Side-chain replacements in a nanobody against a Bacillaceae transposase

The target was a transposase from Bacillaceae, possibly a single domain of it: MKGKEGTKGFFVFSKKHGRTYVYLVRATYKNQKKKNIPLFSFGRLEDALNNMYDWRDNFDLFPILLSELGYSWEDLHEWILTLETGYSKYGRKLCIAND

The starting nanobody, numbered sequentially along its chain, was: EVQLVESGGGVVQPGGSLRLSCAASGFISSGAIRYWYRQAAGIERELIAAILSGSVTRYVDSVKGRFTISRDNSENTMYLQMNSLRAEDTGLYYCARYPRRSTSVFTSEHMIWGQGTLVTVSS

Predicted starting complex, target first:
Amino acid sequence: MKGKEGTKGFFVFSKKHGRTYVYLVRATYKNQKKKNIPLFSFGRLEDALNNMYDWRDNFDLFPILLSELGYSWEDLHEWILTLETGYSKYGRKLCIAND
Amino acid sequence: EVQLVESGGGVVQPGGSLRLSCAASGFISSGAIRYWYRQAAGIERELIAAILSGSVTRYVDSVKGRFTISRDNSENTMYLQMNSLRAEDTGLYYCARYPRRSTSVFTSEHMIWGQGTLVTVSS
């Protein structure tokens, strides 16, 4: 917990009715149990990537909520890499529940 | 209609080095991420390195410190310098880019690929 202040969030993928949704969450502890706090919803996985391309092409379109949370141009590119490849920013292949 | 062509593969002893090249036959935006993947026999293609916008690079753990991805100033050629090669580095190496308007994400299957260049590390 002590090292989580100022820690950036991570992607969570949620599958509903065969569609995958992308959220940015931050882990926290409440009553000594881990709880993920939603920070931002990117919508459906396909839409999320296309929106990120728009933001890359014109960063003035980058959501102000994300800027206020401390996310940057570099974070946007790391997100695009992850969505294009299925690999985390640390180079590990993500294990998504549905194959 | 951009085409990607890999070159520079060959046979090398363990501990050796190779430099792979990827030439593009058309315009690729400087903001688009460029990738190197490799494929060993019987295994899916795996990401090994990426060059993001500018000079920012990323590597998977298995190649960190041994491989270096870079770009030519002309922006039509990307390189992979492979040092301290090991037997497990043997495989077909591909450069790739992702189509911007793909309807399928989170999978390398829809990347735009070159034909691949074979790297064999054997004693």

All structures and changes in binding described here were predicted by computation, and none was confirmed by measurement.

The first mutant, R101G+V105P+S108Q, gave a predicted gain and became the incumbent, the design on which further replacements were made. In CDR3, proline lay against target L45, E46 and L49 just as valine had, while positions 101 and 108 had no steady contact before or after. The contacts did not explain the gain.

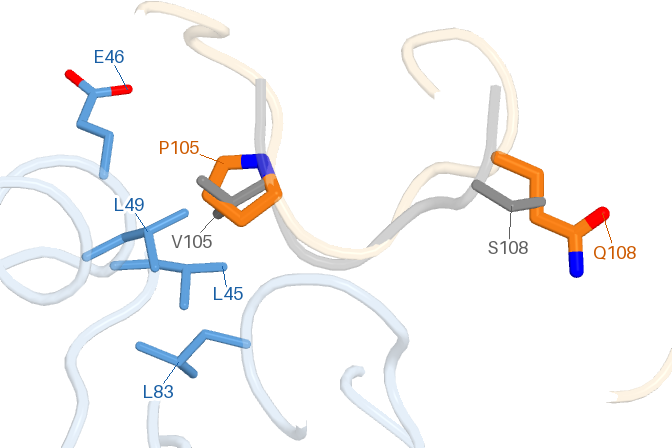
V105P and S108Q with target L45, E46, L49 and L83, showing old side chains in gray, new ones in orange and target residues in blue. Dashes in these pictures mark polar contacts in a single prediction; the text follows the consensus of the predictions, so the two can differ.

I33H+R58L+T103V brought a predicted gain and was carried forward. In CDR1, histidine kept isoleucine's packing against target I80 and L81 and added a hydrogen bond to target H77. In CDR2, leucine gave up arginine's salt bridges to target E74 and E78 but stayed on L81 and reached K89. Position 103 still only grazed target E46. The new hydrogen bond may have helped, although no replacement was tested alone.

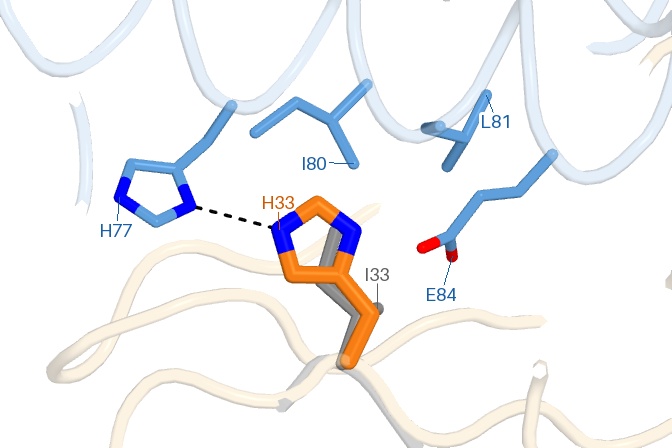
I33H with target H77, I80, L81 and E84.

H33V+L58Y+P105I produced a large predicted loss and was discarded. The mutant could not be placed reliably on the target, so its contacts were unknown. Valine could not have kept histidine's hydrogen bond to target H77, and tyrosine may have been too bulky beside target L81 and K89.

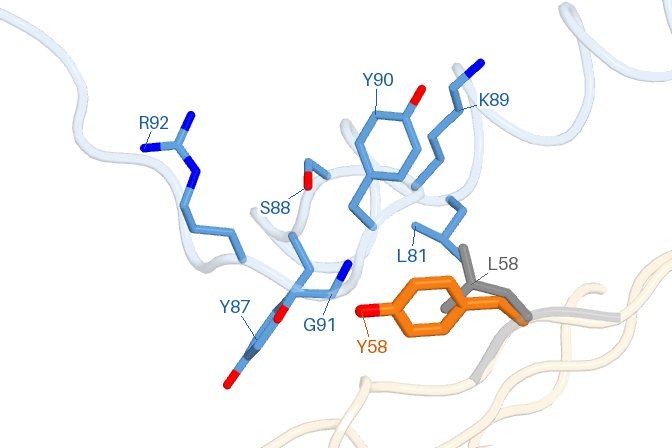
L58Y, overlaid on the incumbent's pose, near target L81, Y87 and K89.

For G54I+Y98K, a large loss was predicted, and the incumbent stayed. Binder G54 had made no steady contact, whereas Y98 had rested against target E84. No dependable complex emerged to show which replacement did the harm, though a branched residue in place of glycine can strain a turn without touching the target.

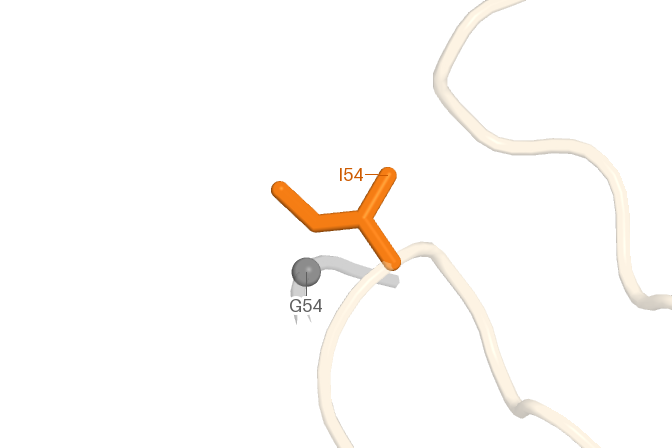
G54I, overlaid on the incumbent's pose, with no target residue close enough to draw.

G31L+R100T+F106Q was rejected with a large predicted loss, and its binding mode was unresolved. Binder G31 had skimmed target R56 and H77, R100 had leaned on target Y53, and F106 had nestled among target F13, G86, L94 and I96. Polar glutamine would probably suit that hydrophobic patch poorly, but the other replacements may have contributed.

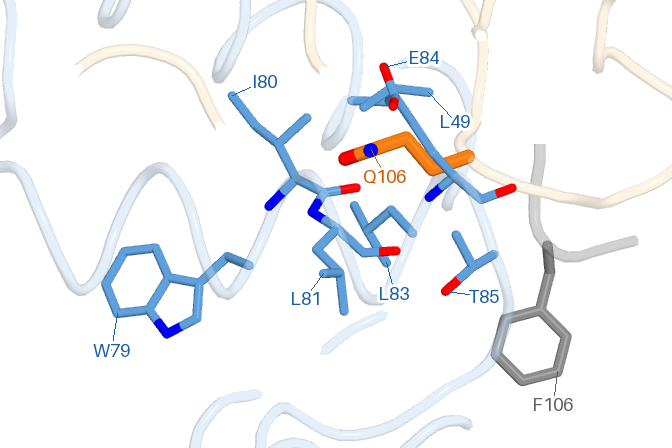
F106Q, overlaid on the incumbent's pose, near target L49, L83 and E84.

Y35T+S102K+P105S led to a large predicted loss and was dropped. Binder Y35 had packed against target L81 and T85 while hydrogen bonding to E84, a reach that threonine probably could not match. Serine also offered less nonpolar surface than proline to target L45 and L49. Without a trustworthy model of the mutant complex, both explanations remained inferences.

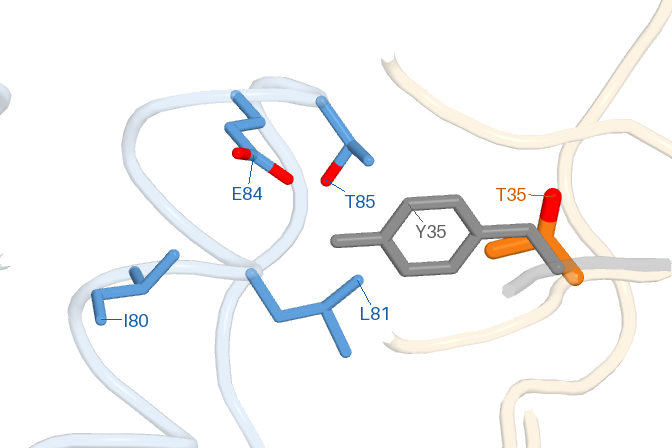
Y35T with target I80, L81, E84 and T85.

With H33M+S102R+F106W the result was a predicted loss, leaving the incumbent in place. Methionine still touched target H77 and I80 but lost the hydrogen bond and the L81 contact. Tryptophan kept phenylalanine's partners and added others, including a hydrogen bond to the backbone of target T82, while R102 found none. Elsewhere, binder L47 lost its backbone hydrogen bond to target Y87, suggesting that the larger ring's extra contacts did not offset a poorer overall fit.

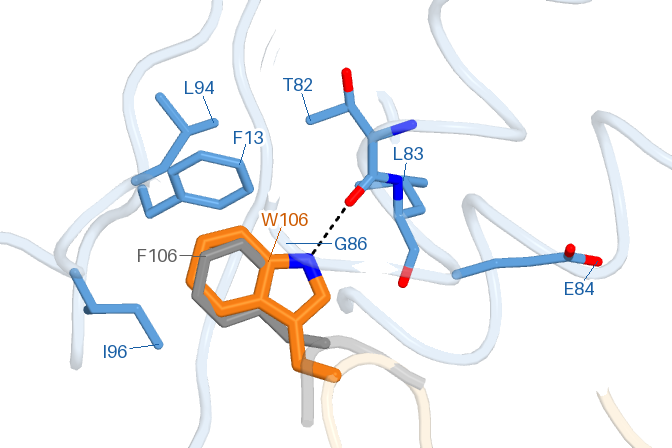
F106W with target F13, T82, L83, L94 and I96.

G31K+S104R yielded a predicted gain and became the incumbent. Where glycine had only brushed target R56 and H77, lysine lay against R56 and W73. Its long hydrocarbon stem can pack on an aromatic ring, which may have outweighed the nearby positive charge. R104 made no steady contact, although its contribution could not be excluded.

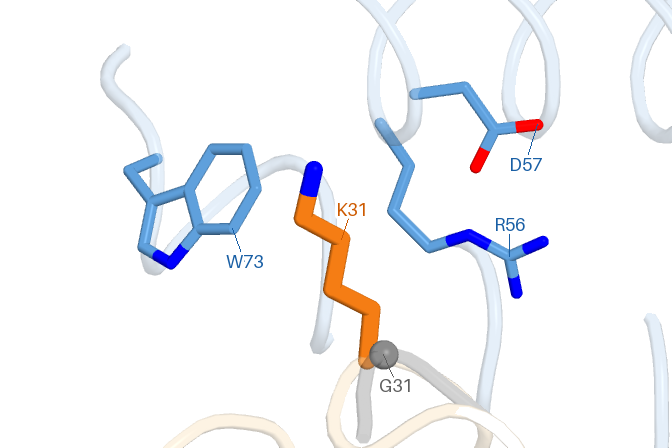
G31K with target R56, D57 and W73.

A predicted loss followed H33F+M111F, which was not kept. F33 touched target H77, I80 and L81 as histidine had, but could not hydrogen bond to H77. F111 added target E84 to methionine's contact with T85. As with M33, the result suggested that packing alone did not make up for histidine's polar interaction.

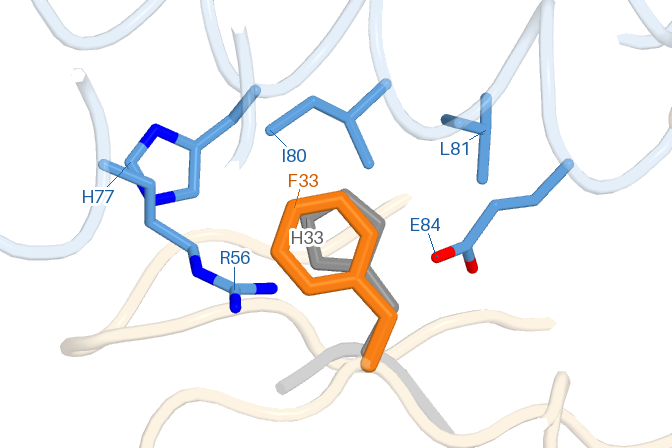
H33F with target H77, I80 and L81.

G101R+S102Y left predicted binding essentially unchanged, and the incumbent was retained. Glycine had scarcely reached target N50, whereas arginine hydrogen bonded to its backbone, lay on target Y53 and formed a salt bridge with D54. Position 102 lost a marginal contact with target E46. The new interactions brought no net benefit, perhaps because ordering and desolvating an exposed arginine is costly.

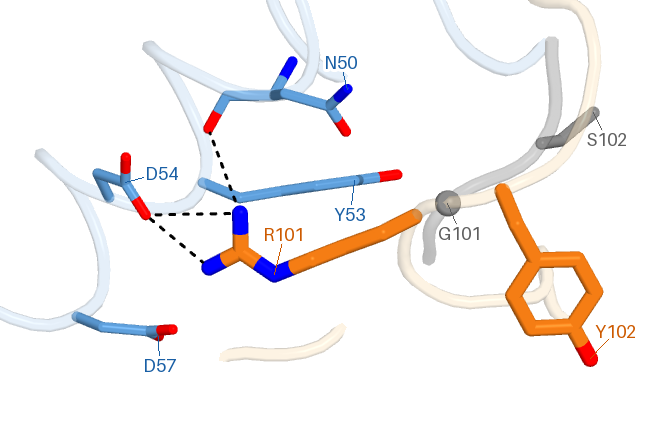
G101R and S102Y with target N50, Y53, D54 and D57.

A32E+Y35R+F106Y incurred a large predicted loss and was set aside with no reliable docked structure. Binder A32 had been only lightly in touch with target R56. Arginine would have brought charge to where Y35 covered target L81 and T85, and tyrosine a hydroxyl to the nonpolar surroundings of F106. Either could have been disruptive.

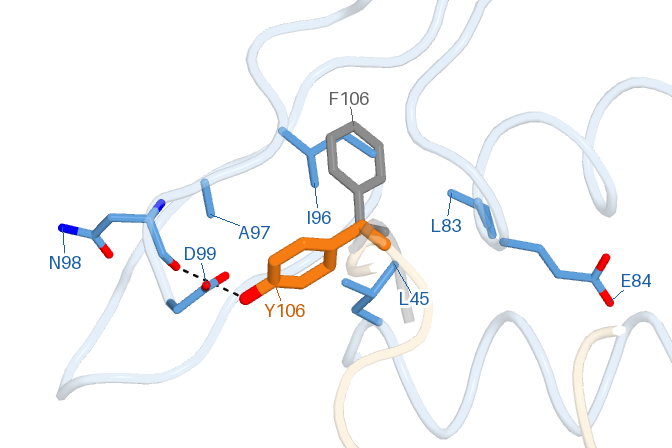
F106Y with target L45, L83, E84 and I96.

The prediction for Y35L+A50I+R100Y was a large loss, so the incumbent stood. Leucine could not supply tyrosine's hydrogen bond to target E84, nor could Y100 keep the salt bridges that R100 now made with target D54 and D57. Isoleucine added bulk where alanine had just reached target L81. The mutant's placement was too uncertain to distinguish these possible causes.

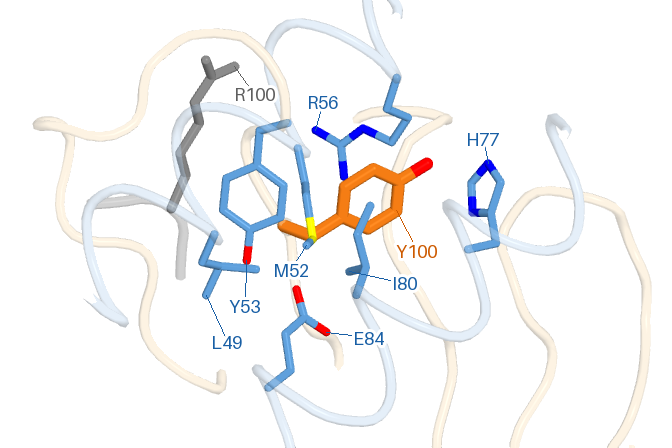
R100Y, overlaid on the incumbent's pose, near target L49, Y53 and R56.

Y98K+T107S+H110S gave a predicted gain and took over as the incumbent. Lysine lost tyrosine's contact with target L49 but stayed against E84, where a positive charge may have been favorable, although no salt bridge appeared. Positions 107 and 110 still made little or no contact. Elsewhere, binder V60 gained packing on target Y87, and V103 on target N50 and Y53. The tolerance of Y98K here pointed to G54I as the likelier cause of their earlier joint loss, though the surrounding sequence differed.

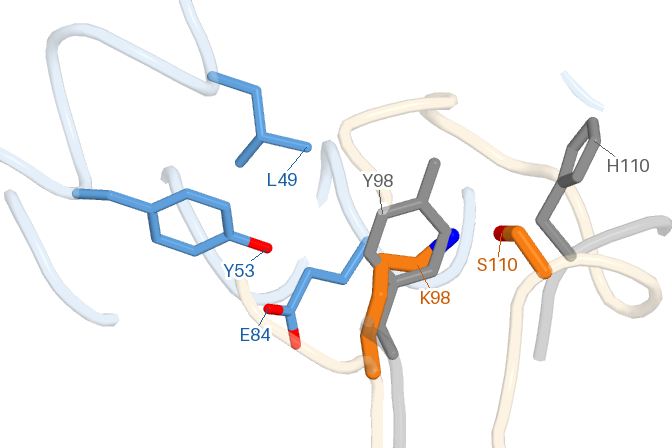
Y98K and H110S with target L49, Y53 and E84.

L58E+P105I+S107R showed a large predicted loss and was discarded. Glutamate lost leucine's contact with target K89 and sat close to target E78, where repulsion was likely. Isoleucine kept target L45 but exchanged proline's contacts with E46 and L49 for L83, and R107 had no steady partner. Binder K31 and S53 also parted from target W73.

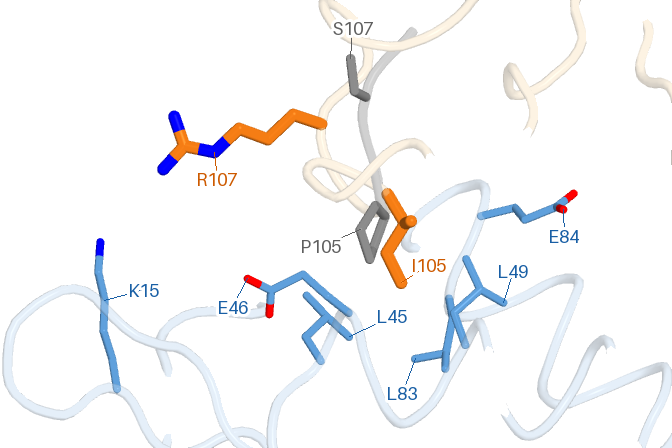
P105I and S107R with target L45, E46, L49, L83 and E84.

L52N+F106H+M111Q was turned down after a large predicted loss. Asparagine preserved leucine's packing and hydrogen bonded to target H77, but binder H33 lost its own bond to that residue. H106 kept the backbone hydrogen bond to target L83 while losing phenylalanine's packing on F13, L45 and L83, and Q111 no longer reached target T85. New polar contacts apparently could not replace the hydrophobic ones.

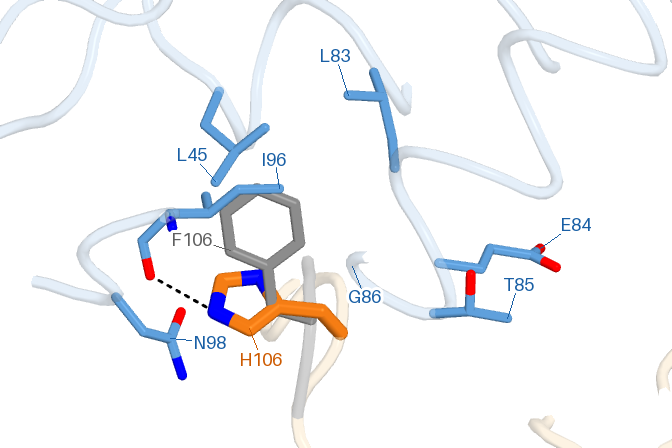
F106H with target L45, L83, T85, I96 and N98.

Y35L+V103D+F106Y resulted in a large predicted loss and was not adopted. No credible arrangement of the complex was found. The mutant removed the hydroxyl that bonded to target E84, put a charge where V103 had met target N50 and Y53, and added a hydroxyl at the patch around target F13 and I96. Any of these could have been responsible.

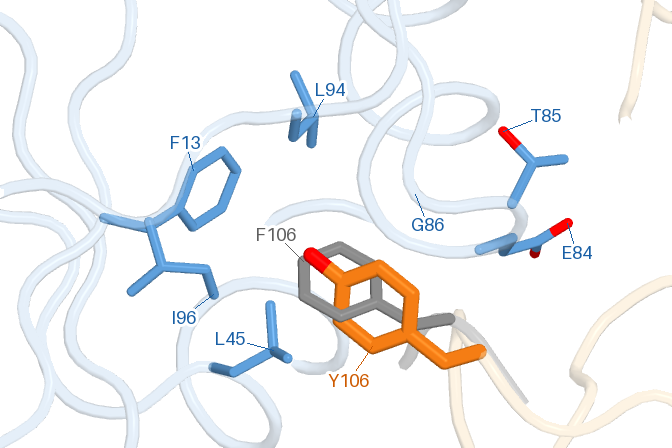
F106Y with target F13, L45, L94 and I96.

A large loss was predicted for Y35V+S53T+R100G, and the incumbent remained. Valine lacked the group that bonded to target E84, and glycine lacked the charge that paired with target D54 and D57. Threonine's extra methyl might have disturbed the hydrogen bond between binder S53 and target W73. The mutant had no well-defined pose against which to check these ideas.

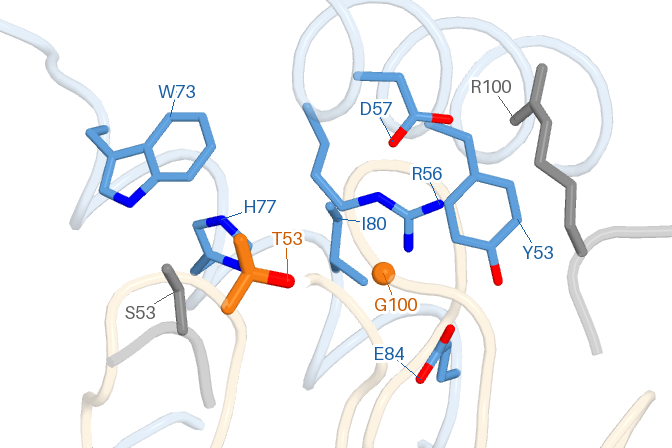
S53T and R100G, overlaid on the incumbent's pose, near target Y53, D57, W73 and H77.

K31Y+P105L+S107R came out as a large predicted loss and was dropped. Tyrosine kept lysine's contacts with target R56 and W73, leucine held target L45 and L49 but not E46, and R107 lost serine's slight touch on target E84. Binder V103 left target N50 and Y53, and F106 lost its backbone hydrogen bond to target L83. These changes suggested that CDR3 had shifted, possibly because proline no longer restrained it.

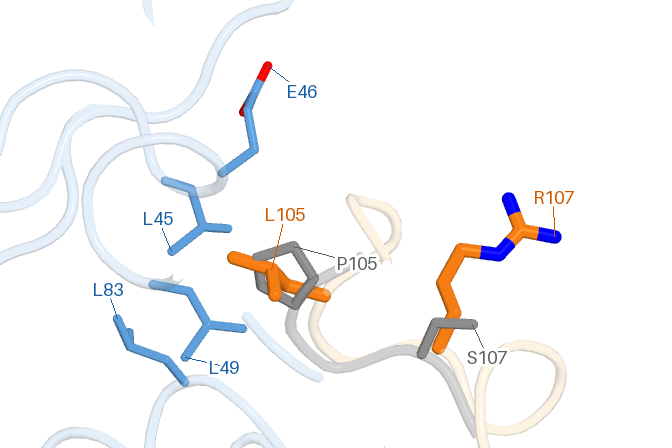
P105L and S107R with target L45, E46, L49 and L83.

The best design overall was the incumbent established by Y98K+T107S+H110S, which also carried R101G+V105P+S108Q, I33H+R58L+T103V and G31K+S104R. It showed a large predicted gain over the start and had a confidently modelled interface.

Its sequence was: EVQLVESGGGVVQPGGSLRLSCAASGFISSKAHRYWYRQAAGIERELIAAILSGSVTLYVDSVKGRFTISRDNSENTMYLQMNSLRAEDTGLYYCARKPRGSVRPFSQESMIWGQGTLVTVSS

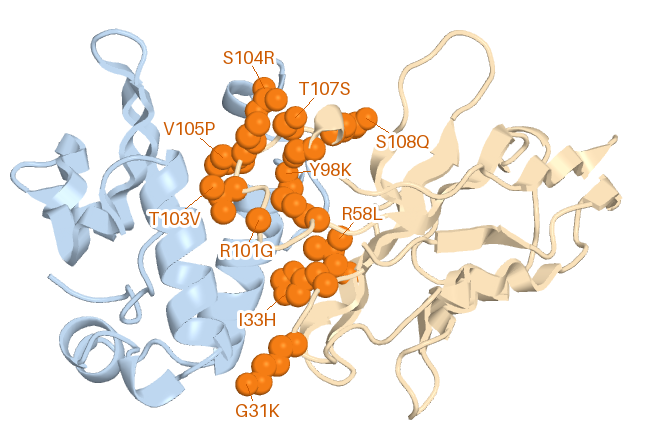
The whole final complex, with the target in pale blue, the binder in pale orange and side chains that differ from the start as orange spheres.

Because replacements always came in groups, the preferences at single positions were inferences. The predictions favored phenylalanine at binder position 106, set against target F13, L45, L83 and I96 with a backbone hydrogen bond to L83. Along the target helix from H77 to T85, they favored rings that both packed and hydrogen bonded, namely binder H33 for target H77 and Y35 for target E84. Nonpolar binder residues surrounded these, with L52 and L58 on target L81, M111 on target T85, and framework L47 and V60 on target Y87. Long basic side chains suited binder position 100 by target D54 and D57, position 98 by target E84 and position 31 by target W73, which also hydrogen bonded to the small binder residue S53. Compact V103 and P105 held CDR3 against the target helix from L45 to Y53.

The predictions disfavored mutants that replaced binder Y35, R100, P105 or F106, removed the hydrogen bond at position 33, put bulk at position 54 or arginine at 107, or brought an acid near target E78. Extra contacts alone were no assurance of a predicted gain, and the favored designs kept both the hydrophobic patch filled and the central hydrogen bonds intact.